Engineer: The target is an AraC family transcriptional regulator from Bradyrhizobium: MKWKGRHADIMARFEEALAVRNEGHLNLSGLCATIGVPERTLRLCCAEFLGISPGRYHLLRRLNRARSALRRANPDTASVSEIARDHQFTELGRFAVAYRAVFGETPSSTLRRVSNGTE

The starting nanobody, numbered sequentially along its chain, is: QVQLVESGGGLVQPGGSLRLSCAASGFTSLVPIMGWYRQAPGKQRELVARFASEAPPKYADSVKGRFTISGDNAKNTVYLQMNSLKPEDTAVYYCNARLFSLDGSFKLKHYWGQGTQVTVSS

A model of the two together, with the target as the first chain:
Amino acid sequence: MKWKGRHADIMARFEEALAVRNEGHLNLSGLCATIGVPERTLRLCCAEFLGISPGRYHLLRRLNRARSALRRANPDTASVSEIARDHQFTELGRFAVAYRAVFGETPSSTLRRVSNGTE
Amino acid sequence: QVQLVESGGGLVQPGGSLRLSCAASGFTSLVPIMGWYRQAPGKQRELVARFASEAPPKYADSVKGRFTISGDNAKNTVYLQMNSLKPEDTAVYYCNARLFSLDGSFKLKHYWGQGTQVTVSS
Repeated sequence: MKWKGRHADIMARFEEALAVRNEGHLNLSGLCATIGVPERTLRLCCAEFLGISPGRYHLLRRLNRARSALRRANPDTASVSEIARDHQFTELGRFAVAYRAVFGETPSSTLRRVSNGTE
Repeated sequence: QVQLVESGGGLVQPGGSLRLSCAASGFTSLVPIMGWYRQAPGKQRELVARFASEAPPKYADSVKGRFTISGDNAKNTVYLQMNSLKPEDTAVYYCNARLFSLDGSFKLKHYWGQGTQVTVSS
């Protein structure tokens, strides 16, 4: 009971801290210092509540933001590489692989909206 | 569309074994948590076992040491090996998957299978 309540508080602070951060690589040690917990504790809480690591969760949040930007962008003037860099993805090949693994389409496909017509 | 395909239920004698399978398909997001719940007549649905790729499995106290959950993340499939089955294990077993919705919102959403009957009777 008390143990579970503490872990819920940690997760709330983790999500709050992530909401104000804009970094590419998650600075886990710095984030843990801000939250006031050891790294091991945060990893256990994420495993319990999210089923994935803190870094993986951060990556998914960034990919989702990049997808939103690609969907809003003008395909005639925007570039996948520029949008990826805006979201702190410096290795475009790795970005494209991770993006496709999560969303089932390429970043270029999202920008051009090729898959939108087939749903 | 997300689909959960269950198999492995049936009728078995006390002390016997069954292996349940559940595969999640039709989605474009990572499946972070899969598991099994069960509901016996007149009782509430309860967690049996939970699998996550980056966390230890979790089991209900009543099945520890007898049931083993395992997963294949590449196939988004989870298995429940049920050994030393008892009449009190009789229930409808439901597969559950928790998926991140990555279409504008970032929500963890639950999906359920239709259930498979497990009956332990002599």

Analyst: All structures and effects on binding here are computed, not measured, and reflect how a structure prediction model judges the interface.

Engineer: The first trial swaps T28D, S29D, P32E and I33L into the binder's CDR1. What happens?

Analyst: It is a poorer predicted binder than the start. Neither design settles into a reliable position on the target, so contacts cannot explain the drop. The starting design remains the incumbent.

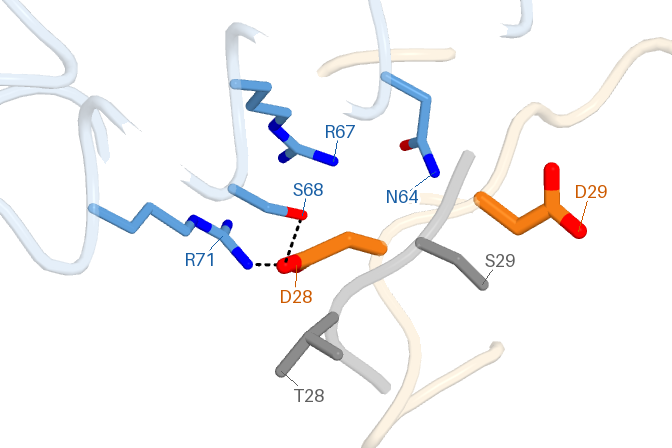
T28D and S29D near target Asn64, Arg67 and Ser68, with the old binder laid onto the new pose, old side chains gray, new ones orange and target residues blue. These views use one predicted model apiece and draw its polar contacts as dashes; the text counts only contacts that most of the models share.

Engineer: What about L30D and P32S in CDR1, with E54S in CDR2?

Analyst: The modelled interface deteriorates. All three swaps install small polar side chains, but the docking stays uncertain and gives no structural explanation.

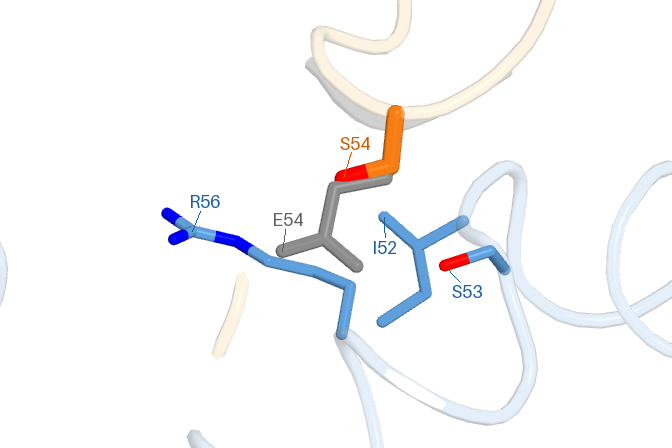
E54S beside target Ile52, Ser53 and Arg56, with the old binder laid onto the new pose.

Engineer: And P32G alone?

Analyst: That swap is predicted to boost binding, and it becomes the incumbent. The nanobody now docks in a well-defined way, with its Gly32 just brushing target Leu50 and Gly51. So light a contact suggests that the gain comes from loop shape. Proline restricts the backbone, while glycine frees it and takes up little room, which may let CDR1 settle against the target.

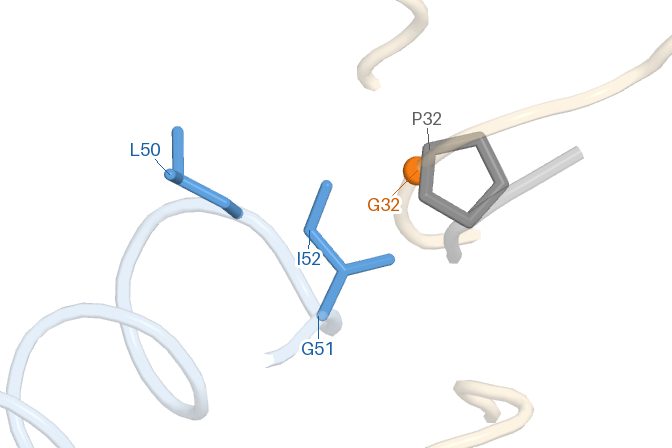
P32G near target Leu50, Gly51 and Ile52.

Engineer: How does it fare with G32N, S53F and the CDR3 swap D103N?

Analyst: The result is a poorer predicted binder, with no dependable placement. In the incumbent, binder Gly32 and Ser53 both graze target Gly51, and binder Asp103 lightly meets target Asn64. Larger side chains may crowd the target around Gly51, though the trial cannot separate that from the loss of aspartate's charge.

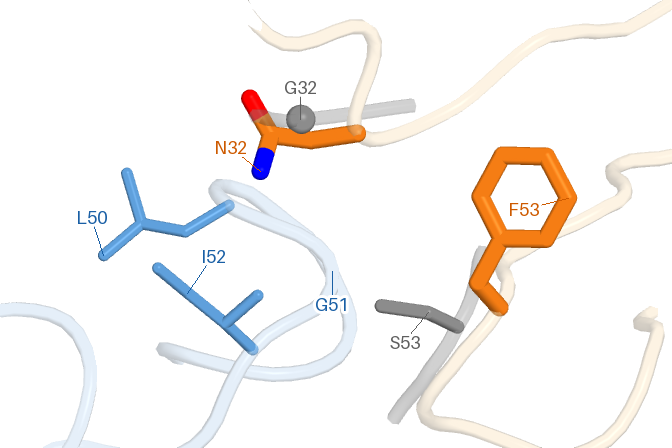
G32N and S53F beside target Leu50, Gly51 and Ile52.

Engineer: Next come R50K in CDR2, and G104S and L108G in CDR3.

Analyst: The modelled interface deteriorates sharply, and the docking becomes uncertain. The incumbent's Arg50 forms a salt bridge with target Glu48. Lysine keeps the charge, but is shorter and lacks arginine's broad hydrogen-bonding tip. Binder Gly104 lies lightly against target Asn64 and Ser68, and binder Leu108 against target Phe49 and Leu50. Removing that leucine side chain or altering the loop's flexibility could also contribute.

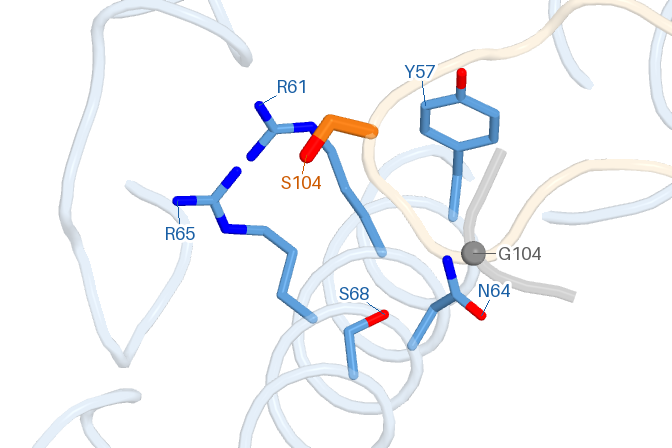
G104S near target Arg61, Asn64 and Ser68, with the variant laid onto the earlier design's pose.

Engineer: What does S53P do by itself in CDR2?

Analyst: Predicted binding is essentially unchanged, so the incumbent stays. The binder's serine only skims target Gly51, and proline skims both Gly51 and Ile52. The position apparently accepts a rigid ring and has little need of the hydroxyl.

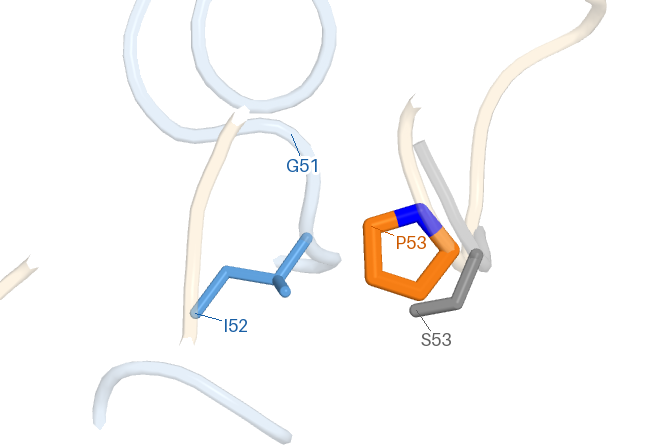
S53P next to target Gly51 and Ile52.

Engineer: Take T28N, R50Y, E54Y and F100W together.

Analyst: They are predicted to diminish binding, and no clear binding mode survives. Tyrosines replace two charged binder residues: Arg50, paired with target Glu48, and Glu54, which pairs with target Arg56 and hydrogen-bonds to target Ser53. Neither salt bridge is possible with tyrosine. Tryptophan also adds bulk where binder Phe100 rests on target Leu50, Ile52 and Tyr57, while binder Thr28 has only faint contact to lose. The missing charges are a plausible cause, but no swap is isolated.

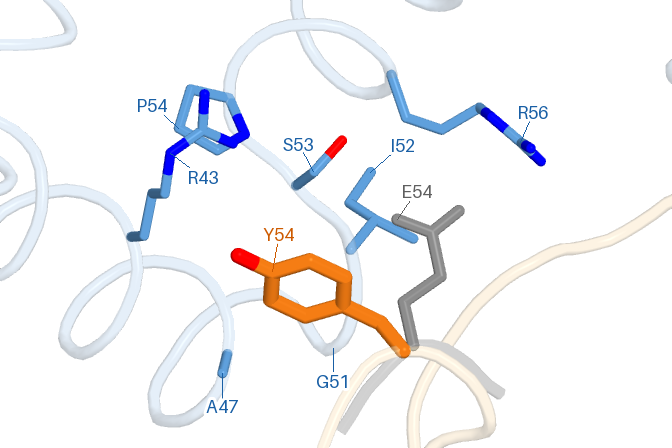
E54Y among target residues including Ile52, Ser53 and Arg56.

Engineer: How about T28N with S29I and G32F, all in CDR1?

Analyst: Again the modelled interface deteriorates, leaving the placement unreliable. The incumbent's Thr28 and Ser29 lightly touch the target stretch from Ala101 to Gly104. Phenylalanine puts a large ring where binder Gly32 sits beside target Leu50 and Gly51. That fits a need for glycine there, although the other swaps may share the blame.

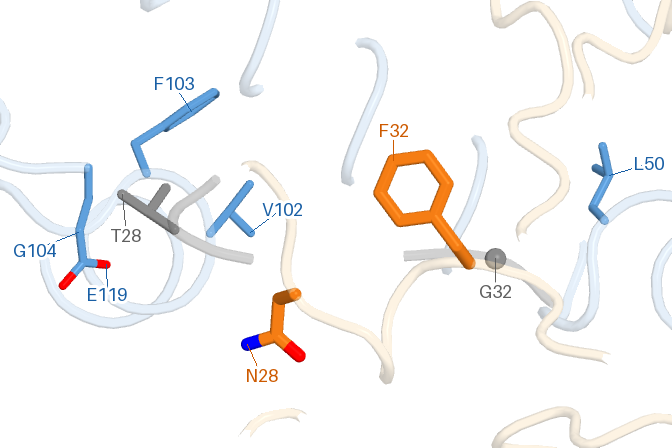
T28N and G32F near target Leu50, Val102, Phe103 and Gly104, with the variant laid onto the earlier design's pose.

Engineer: What is the call on T28L, S53P, L102K and F106D?

Analyst: This is a poorer predicted binder, without a settled position. In the incumbent's CDR3, Leu102 leans on target Phe103, and Phe106 lies across target Tyr57, Leu60, Arg61 and Asn64. Both hydrophobic side chains become charged ones, which are costly to bury. I suspect them more than S53P, which is neutral alone, but T28L cannot be excluded.

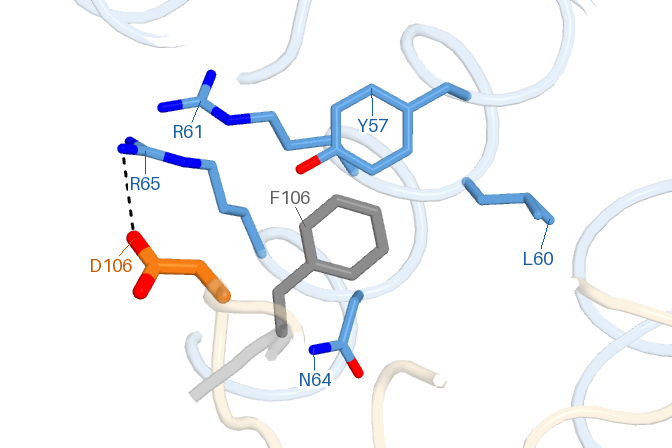
F106D facing target Tyr57, Leu60, Arg61 and Asn64.

Engineer: And A52L, S53T and A55E in CDR2, plus G104Y?

Analyst: That set is predicted to diminish binding greatly, and the docking loses definition. Binder Ala52 sits against target Gly51, and binder Ala55 against target Ala47. Such small residues allow a close approach, which leucine and glutamate may block. Threonine and tyrosine also enlarge binder positions that make only glancing contact, so crowding could arise in several places.

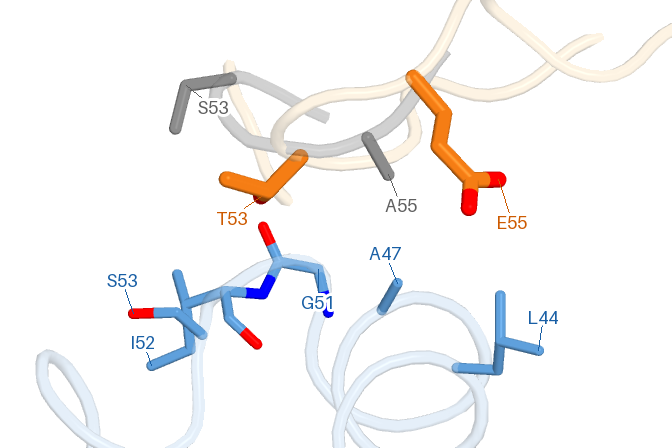
S53T and A55E near target Ala47, Gly51 and Ile52, with the variant laid onto the earlier design's pose.

Engineer: What comes of V31N, S53P, E54D and G104P?

Analyst: The modelled interface improves greatly, and all four swaps enter the incumbent. Binder Asp54 keeps glutamate's salt bridge to target Arg56 and its hydrogen bonds to target Ser53, and adds a backbone-to-backbone bond with target Gly51. The shorter acid may draw CDR2 closer, and binder Pro53 now rests on target Ile52. Binder Asn31 keeps valine's contact with target Leu60 but loses Ile52, while binder Pro104 touches the target as lightly as glycine does.

Elsewhere, binder Thr28 and Ser29 gain hydrogen bonds to the backbone of target Ala101, and binder Arg50 to that of target Ala47. The prolines may steady their loops, but S53P is neutral alone, and the credit belongs to the set.

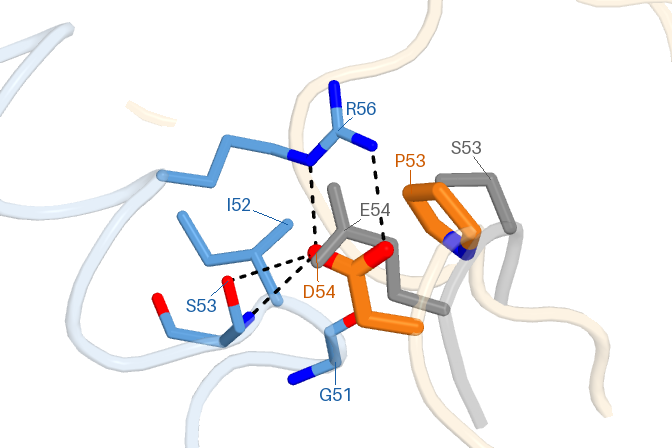
E54D and S53P against target Gly51, Ile52, Ser53 and Arg56.

Engineer: Now the single swap L30Q, in CDR1.

Analyst: It makes a far poorer predicted binder. Neither leucine nor glutamine holds a consistent contact with the target, yet binder Thr28 loses a hydrogen bond to the backbone of target Val102, and binder Ser29 loses its bond to target Ala101. I infer that the leucine supports the shape of CDR1, perhaps by tucking into the nanobody itself. A residue can matter without touching the target.

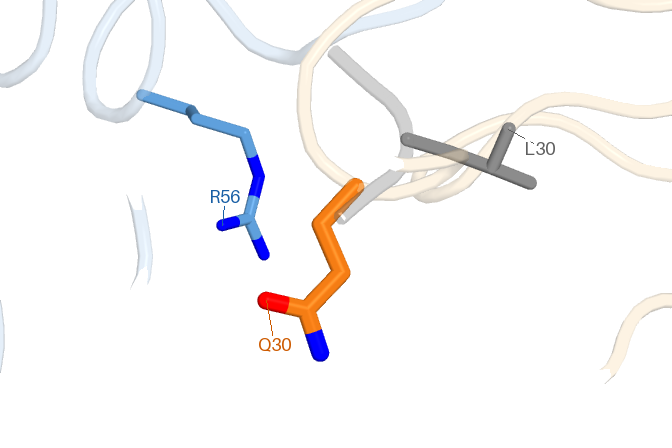
L30Q, with target Arg56 also drawn.

Engineer: Where do I33L, A52G and F100Y lead?

Analyst: To a better predicted binder, which takes over as the incumbent. Binder Leu33 still rests on target Gly51, and replaces isoleucine's packing against target Leu50 with a backbone-to-backbone hydrogen bond. Binder Tyr100 keeps its ring on target Leu50 and Tyr57, loses Ile52, and gains a hydrogen bond to target Glu15, a natural partner for its hydroxyl. Binder Gly52 touches target Gly51 less than alanine does.

CDR1 also shifts its hold: Thr28 now lies on target Phe103, and Ser29 packs against target Val102 and bonds to its backbone. The bonds to target Ala101 and Ala47 disappear, so the net gain involves a trade that no one swap can claim.

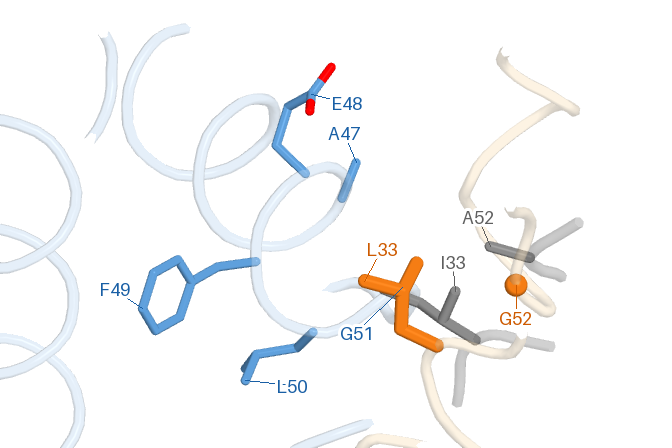
I33L and A52G along the target stretch from Ala47 to Gly51.

Engineer: What if L33S follows?

Analyst: The modelled interface deteriorates. Serine retains the backbone bond to target Leu50 but loses the packing on target Gly51, and binder Ser29 lets go of target Val102. The backbone bond alone seems insufficient, and leucine's bulk probably helps position the loop.

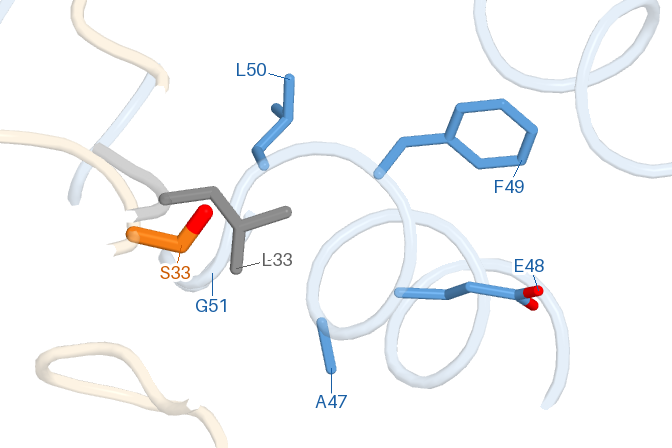
L33S beside target Phe49, Leu50 and Gly51.

Engineer: And S29T, N31I, L33I and Y100F?

Analyst: Together they are predicted to diminish binding. Binder Ile31 and Phe100 pick up packing on target Ile52, but the hydrogen bond to target Glu15 goes, and binder Ile33 exchanges the backbone bond to target Leu50 for packing. Binder Thr29 keeps its bond to target Val102 without resting on it. Binder Thr28 and Arg98 lose bonds to the backbones of target Val102 and Phe49, respectively, and binder Pro53 leaves target Arg56. The added hydrophobic contact apparently cannot repay these losses.

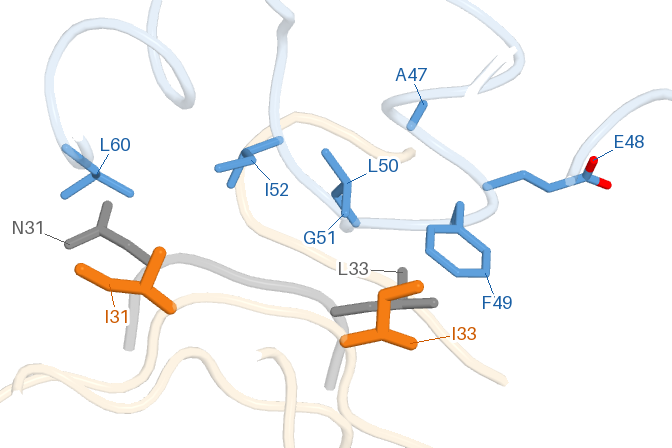
L33I and N31I near target Leu50, Gly51, Ile52 and Leu60.

Engineer: Which design stands best overall?

Analyst: The incumbent carrying V31N, P32G, I33L, A52G, S53P, E54D, F100Y and G104P. It is a far better predicted binder than the start, with a confidently modelled interface. Its sequence is: QVQLVESGGGLVQPGGSLRLSCAASGFTSLNGLMGWYRQAPGKQRELVARFGPDAPPKYADSVKGRFTISGDNAKNTVYLQMNSLKPEDTAVYYCNARLYSLDPSFKLKHYWGQGTQVTVSS

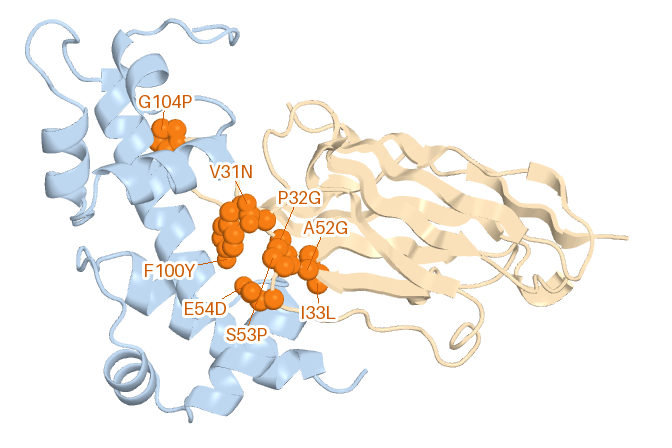
The final complex, with the target pale blue, the binder pale orange and side chains that differ from the start as orange spheres.

Engineer: So what does this target want from a binder?

Analyst: The predictions favor a close fit along target residues 47 to 53, with backbone hydrogen bonds from binder Leu33 and Asp54, and compact side chains at binder positions 52, 53 and 55. They favor complementary charges, with binder Arg50 and Lys58 meeting target Glu48, and binder Asp54 meeting target Arg56.

In CDR3, they favor Tyr100 reaching target Glu15 while covering target Leu50 and Tyr57, aromatic Phe106 on the target helix around Leu60, and leucines at 102 and 108 against target Phe103 and Leu50. In CDR1, small hydroxyl-bearing Thr28 and Ser29 suit the backbone of target Val102.

The clearest evidence, from single swaps, supports binder Gly32, Leu30 and Leu33, and warns against proline at 32, glutamine at 30 and serine at 33. The combined trials argue more tentatively against adding bulk near target Gly51, removing the salt bridges, or placing charges at CDR3's hydrophobic contacts.